# Antibody Fv designs against the J517_1871 family lipoprotein of Alcaligenes faecalis

Target sequence: MRIFGALVVTAALSGCASPLDDMLNNRYAEVVPVAPSADIVGTWTGTAGPYLMTIQINADGRGVSCWSFLEKNALGSTKYSNGRLYFQDGASYELKRSGDKLLGDSGYTGAKVVVFVPDGNLIEASPYCKNNMS

Starting Fv, with VH and VL each numbered sequentially: VH: EVQLVQSGGDLVQPGGSLRLSCAVSGFTVSSYAMTWVRQAPGRGLEWVSLIIPGDITNYADSVKGRFTISRDNSKNTLYLQMNSLRVEDTAVYYCARNLFNFFYRGAFAYWGQGTLVTVSS VL: DIQMTQSPSALSASVGDRVTITCQASQDVDDLLNWYQQKPGKAPKLLIYDADTLHTGVPSRFSGGGSGTDFTFTISSLQPEDIATYYCHQITRRSITFGQGTKVELK

Computed backbone of the complex, before any changes:
Amino acid sequence: MRIFGALVVTAALSGCASPLDDMLNNRYAEVVPVAPSADIVGTWTGTAGPYLMTIQINADGRGVSCWSFLEKNALGSTKYSNGRLYFQDGASYELKRSGDKLLGDSGYTGAKVVVFVPDGNLIEASPYCKNNMS
Amino acid sequence: EVQLVQSGGDLVQPGGSLRLSCAVSGFTVSSYAMTWVRQAPGRGLEWVSLIIPGDITNYADSVKGRFTISRDNSKNTLYLQMNSLRVEDTAVYYCARNLFNFFYRGAFAYWGQGTLVTVSS
Amino acid sequence: DIQMTQSPSALSASVGDRVTITCQASQDVDDLLNWYQQKPGKAPKLLIYDADTLHTGVPSRFSGGGSGTDFTFTISSLQPEDIATYYCHQITRRSITFGQGTKVELK
């Protein structure tokens, strides 16, 4: 049973996860989307460091992300699988509902948990993301 | 050990050009958000420019169109190209690195020693 | 741009005094607020980020608080080595700005 040794190593490494490792070993293409629970589905906006981020999580586990900072913006795709939302750059958040909010935790040293609010009408989204996610 | 060593400060005339350098060690310049911050004599700190992983650049309105932030990964060096210099650009210029990778937090924990740029006739 | 207004512009205090500096943002910056210390002829030094998080190696007499638009920075017991100018600083998706600074001098 060699899977147990890999699981132990993976658990130890997840406590020391780094964004550089995730970018270099980007596994986004290999993620198979899985339908999330209904309370995760929807459009959510939150502050991720200096960035304003809006995510759409669809019932099939696929989705969209949009980032805004100053005059710069970016759209990307997302995949949900097994409690995590994966981004095209190899980053991911563990997602957890907390009251009316959705918490996104990258687990990276020094990163803050992102607090997403429901944003179905794209009121909290940046102007760019509002115009390009609808 | 993280180090940022600055060079390129000088006395220049209005309308002139100057390139500031910030040679870094202890990290890869492309892996962190890097910024330029200036301080005019007797004045406070003013943000000038930012470069984020993926070579995304941003500028303060006061320097937009005149200054260019860039980096050379092979030399592990950050640059500020300053064109069409004005008297009000006179300042000590600092380079700085973000605290963590990838700009999760907009906090600059590692600073160069500063270099003086004087713009005078 | 988001204007950051510090108060006071300068203060004099004795060793051991409690020192409080405020910073007010013209728009909501959440907790994306930093505090820097700068001594004459030196680069700024990060003390506090995310409004209240002490940077590694910073003495516990320094603290920060607040969110949204109103922030405080406190030195619980001023030491001679704390004589410096202190700056608040914000980075949000809207702008990147410093406060005007607060000069702390010995009385």

All structures and outcomes here come from computational prediction of the binding interface, and none was measured.

1. VH P53L, in CDR-H2, outperformed the starting design in silico. The proline had made no consistent contact with the target, whereas the leucine lay against target P19, L20 and M23, a nonpolar patch on a helix. A longer, branched hydrocarbon side chain suits such a surface, and covering it probably accounts for the gain. Nearby contacts shifted too: VH I56 reached target W67, VH F102 picked up target Y108 and G110, and VH Y104 left target Y108. This candidate became the incumbent.

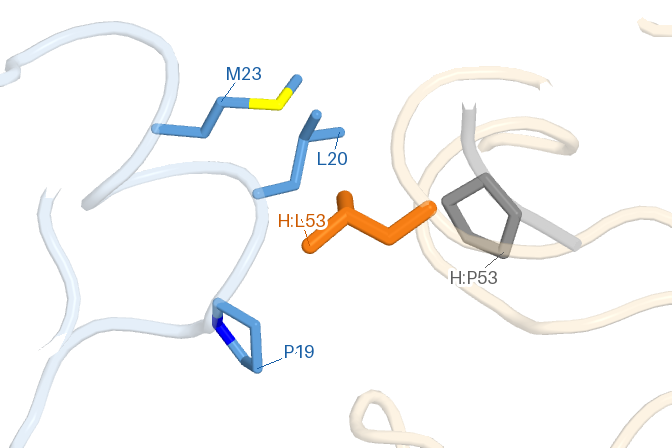
VH P53L beside target P19, L20 and M23, with the old side chain in gray, the new one in orange and the target's residues in blue. Throughout, dashed lines are the polar contacts of just the one model drawn; some don't hold up in repeat predictions, and the text doesn't count them.

2. VH S30G, in CDR-H1, left predicted affinity about level with the incumbent's. The serine only grazed target L20, and the glycine did the same. Removing the small hydroxyl side chain evidently cost little, which suggests that it had contributed little at this edge of the interface. The incumbent stayed as it was.

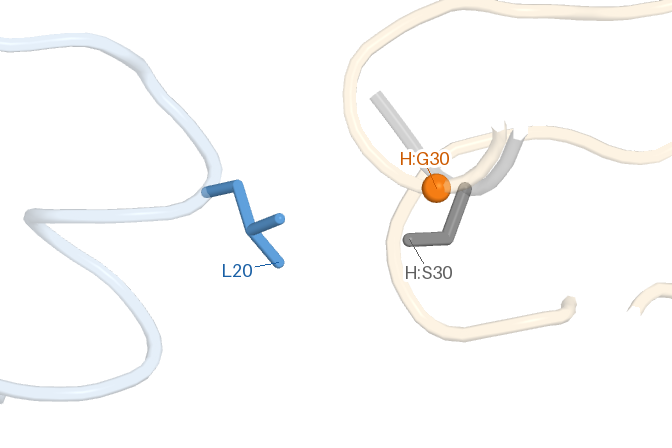
VH S30G shown with target L20.

3. With VH F103Y, in CDR-H3, predicted affinity fell. The phenylalanine had rested against target P50, Y51 and F69, a cluster of rings, but the tyrosine kept only Y51. The two side chains differ by a hydroxyl, which needs both room and a hydrogen-bonding partner. A largely nonpolar site may have offered neither, pushing the ring away from P50 and F69. The change was discarded.

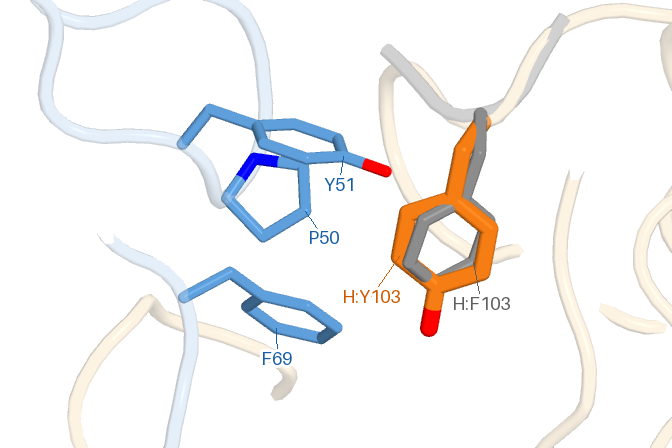
VH F103Y shown with target P50, Y51 and F69.

4. VH L50G, in CDR-H2, came out far behind in the prediction. The leucine had been in contact with the ring of target F69, and with glycine in its place the binder could no longer be positioned reliably on the target. There were therefore no new contacts to interpret. Deleting the side chain plausibly left a cavity beside F69, and the flexibility of glycine may also have loosened the start of the loop. VH L50 was retained.

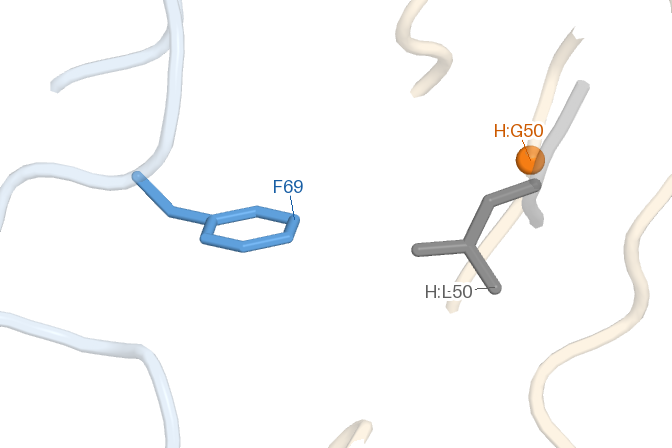
VH L50G shown with target F69.

5. The double change VH L53P/Y104P underperformed the incumbent in silico. Restoring proline at CDR-H2 position 53 gave up the contacts with target P19, L20 and M23, and the proline met target F4 instead. In CDR-H3, the tyrosine had lain on target A48 and Y51, while its replacement touched target V8, V9, T10, G110 and A111. VH F102 lost target Y108, G110 and A111 and gained L20, and VH R105 came to lie against target G110.

Several of the new contacts were with the target's hydrophobic N-terminal stretch, and they apparently did not make up for those lost. The first candidate suggests that removing VH L53 explains at least part of the deficit. Y104P was never tried alone, so its share is unknown. Neither change was kept.

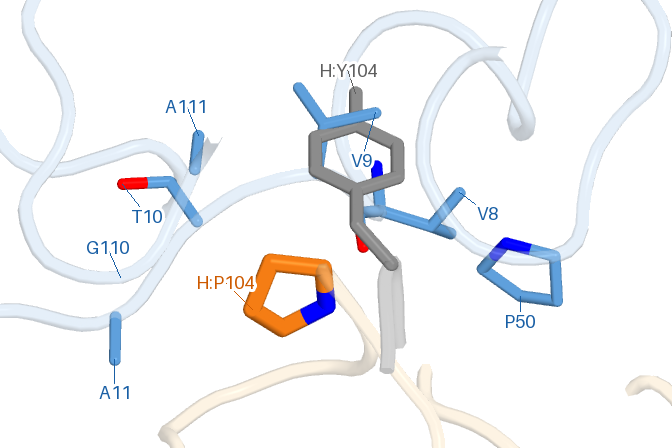
VH Y104P shown with target V8, V9, T10, A11, P50, G110 and A111.

6. VL S95H, in CDR-L3, was predicted to destabilize the complex severely. The serine had made only marginal contact with target L70, yet the histidine variant yielded no dependable binding geometry. So faint a contact does not explain so large a loss. One possibility is that the imidazole ring was too bulky for this spot and disturbed the neighboring VL R93 and I96, both of which had engaged target L70 in the starting design. The serine stayed.

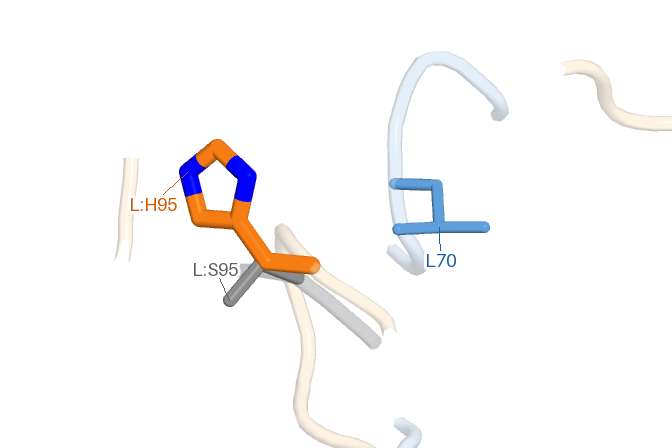
VL S95H shown with target L70.

7. Predicted affinity fell sharply with VL I91T, also in CDR-L3. The isoleucine had pressed against target P50 and F69, and the threonine variant could not be modelled in a trustworthy pose. Threonine keeps the branched shape but is shorter and carries a hydroxyl. Burying that polar group against two nonpolar rings would be costly, although this candidate alone could not separate polarity from size. The change was rejected.

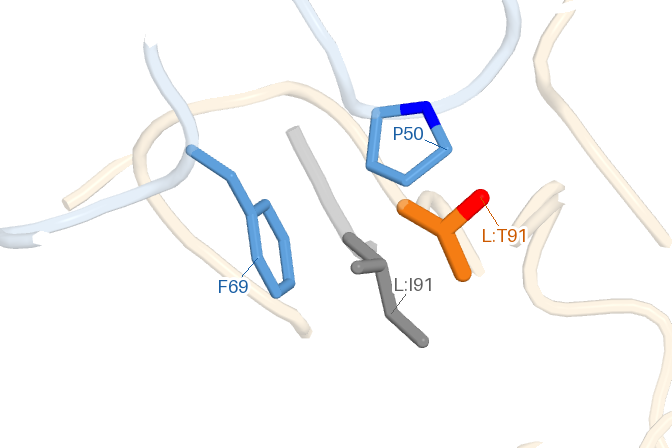
VL I91T shown with target P50 and F69.

8. VL R93K, in the same loop, underperformed by a wide margin in silico. The arginine had formed backbone-to-backbone hydrogen bonds with target P50 and L70 and had lain against target L52. With lysine, the prediction did not settle on a credible complex. Lysine preserves the positive charge and could in principle make the same backbone bonds, so the contacts give no full explanation. Arginine's longer reach and flat guanidinium group may have helped seat the loop where those bonds could form. VL R93 remained.

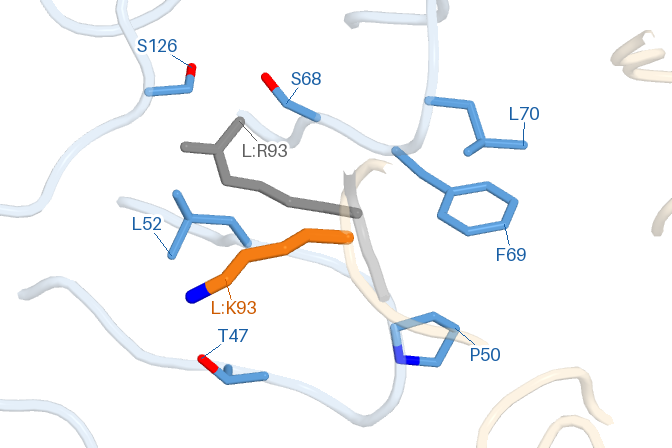
VL R93K shown with target T47, P50, L52, S68, F69, L70 and S126.

9. The pair VL D50S/I91V finished roughly even with the incumbent in the prediction. At position 50, in CDR-L2, aspartate and serine alike only brushed target K112, so the lost negative charge had not been part of a steady salt bridge. At position 91, valine preserved the isoleucine's contacts with target P50 and F69. Elsewhere, VH F100 gained target T109 and VH F102 lost target G110.

Valine is close to threonine in size and shape, so the contrast with the seventh candidate points to the hydroxyl as the likely problem there. That inference is tentative because D50S was present too. Neither change was carried forward.

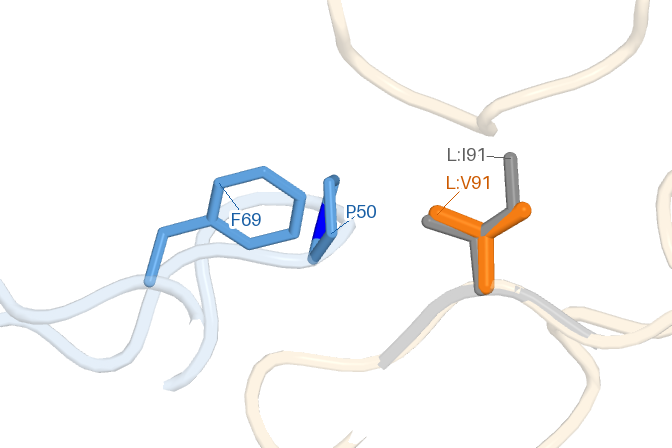
VL I91V shown with target P50 and F69.

10. VH T57N, in CDR-H2, made no appreciable difference to predicted affinity. The threonine had made a hydrogen bond to target K72 through its backbone, whereas the asparagine was only just within reach of K72. Meanwhile VH Y104 gained a hydrogen bond to target Y93, and VH F100 lost contact with target G110. Either these shifts offset each other or the bond to K72 was worth little. The incumbent kept T57.

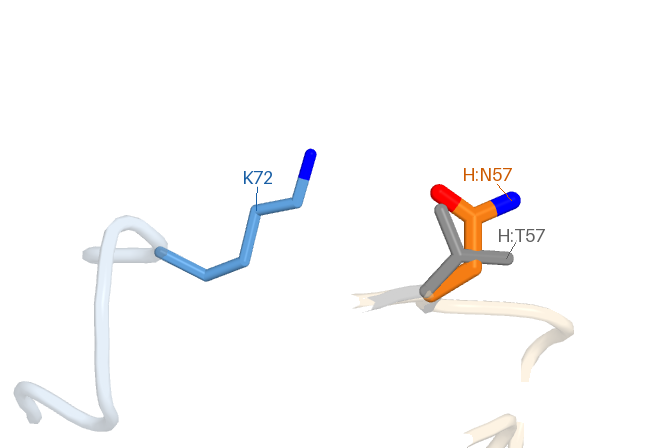
VH T57N shown with target K72.

11. VH L53E came out behind the incumbent in the prediction. The leucine's contacts with target P19, L20 and M23 disappeared, and the glutamate made only a glancing contact with target Y51. VH F102 also lost target G110 and A111, and VH Y104 lost target A48. A carboxylate is a poor match for a nonpolar helix face because it must shed water without gaining a partner. Both proline and glutamate had now fared worse than leucine, consistent with a preference for a nonpolar side chain long enough to reach the helix. L53 was kept.

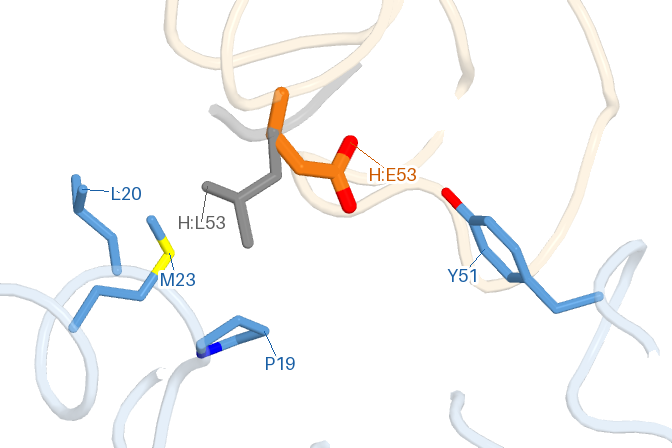
VH L53E shown with target P19, L20, M23 and Y51.

12. With VH S30N, predicted affinity rose. The asparagine, like the serine before it, merely skimmed target L20, and no contact was gained or lost elsewhere. The contacts therefore do not explain the improvement. Since glycine had been neutral here, the amide side chain may have added something subtle, such as support for the shape of CDR-H1, but that is conjecture. This candidate, carrying VH S30N/P53L, became the incumbent.

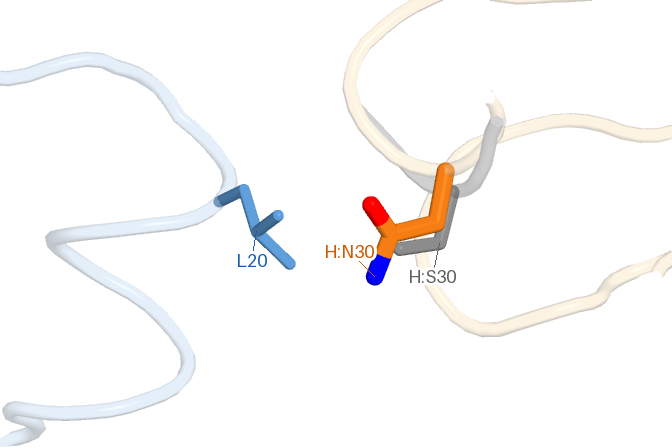
VH S30N shown with target L20.

13. VL S95H, tried this time on the incumbent containing VH N30, came out far behind in the prediction. As in the sixth candidate, the serine had been at the fringe of target L70, and the histidine left the binder without a reliable placement. The repeat showed that the change in CDR-H1 did not rescue it. Crowding within CDR-L3 remained a plausible but unconfirmed cause, and VL S95 was retained.

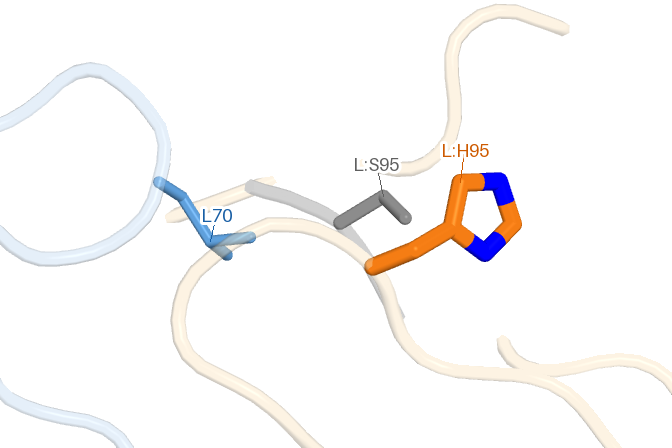
VL S95H in the VH N30 background, shown with target L70.

14. VH I52S/R105P was predicted to stabilize the complex greatly. In CDR-H2, the isoleucine had rested on target Y51, which the smaller serine scarcely reached. In CDR-H3, the arginine had hydrogen-bonded to the backbone of target G110 and lain along target K112. The proline sat on a different patch, formed by target P50, Y51 and F69. VH N101 and F103 both gained contact with target P19, and VH N58 with target F69. VH I56 lost target K72, and the framework residue VH K64 lost its salt bridge to target E71, although the unfavorable proximity of VH D61 to that same glutamate also disappeared.

These shifts suggest that CDR-H3 had been reseated. Proline's rigid, nonpolar ring suits aromatic neighbors, and the smaller residue at position 52 may have made room around target Y51. Neither change was tried alone, so the gain belongs to the pair. Both were carried forward.

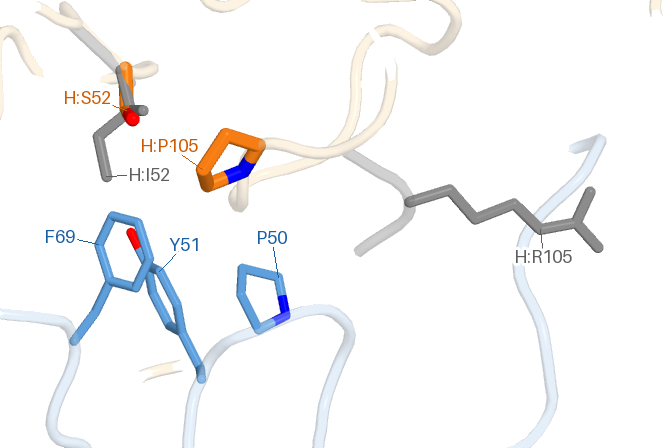
VH I52S/R105P shown with target P50, Y51 and F69, with the old binder superimposed on the new pose.

The best design overall was this last candidate, carrying VH S30N/I52S/P53L/R105P and an unchanged VL. It far outperformed the starting design in silico, and its interface was predicted with confidence.

Final Fv: VH: EVQLVQSGGDLVQPGGSLRLSCAVSGFTVNSYAMTWVRQAPGRGLEWVSLISLGDITNYADSVKGRFTISRDNSKNTLYLQMNSLRVEDTAVYYCARNLFNFFYPGAFAYWGQGTLVTVSS VL: DIQMTQSPSALSASVGDRVTITCQASQDVDDLLNWYQQKPGKAPKLLIYDADTLHTGVPSRFSGGGSGTDFTFTISSLQPEDIATYYCHQITRRSITFGQGTKVELK

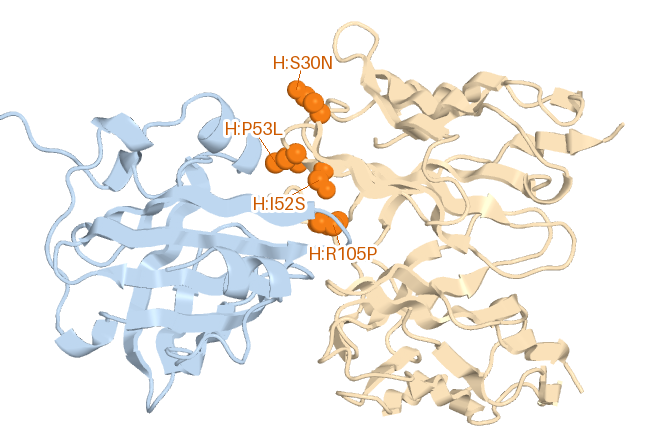
The whole final complex, with the target in pale blue, the binder in pale orange and the side chains that differ from the start as orange spheres.

The predictions favor a binder that covers target P50, Y51 and F69 with nonpolar side chains from both chains. In the final design, VH L50 met F69, VL I91 met P50 and F69, and VH P105 lay against the whole cluster, with VH Y104 alongside on target A48 through Y51. They favor keeping leucine at VH 50, an aliphatic residue at VL 91, and VH P105 together with S52. In CDR-L3 they favor arginine at VL 93, whose backbone bonded to target P50 and L70, and serine over histidine at VL 95. Target L70 was further enclosed by VH W47, VH N58 and VL I96.

On the target's helix, the predictions favor leucine at VH 53, which ended against P19 and L20, and asparagine at VH 30 for reasons that stayed unclear. The CDR-H3 aromatics covered the adjoining surface, with VH F102 on target Y108 through A111 and VH F103 on target P19, M23, D89, A91 and Y108. The preference for phenylalanine over tyrosine at VH 103 was seen only before that residue moved. Polar contacts at the rim appeared more negotiable: the VH T57 bond to target K72 and the VH K64 salt bridge to target E71 could each be lost without a net predicted penalty, while the VL D31 salt bridge to target K112 persisted but was never tested. The predictions argue against a hydroxyl or an empty space beside target P50 and F69, an acidic residue facing the helix, and lysine at VL 93 or histidine at VL 95.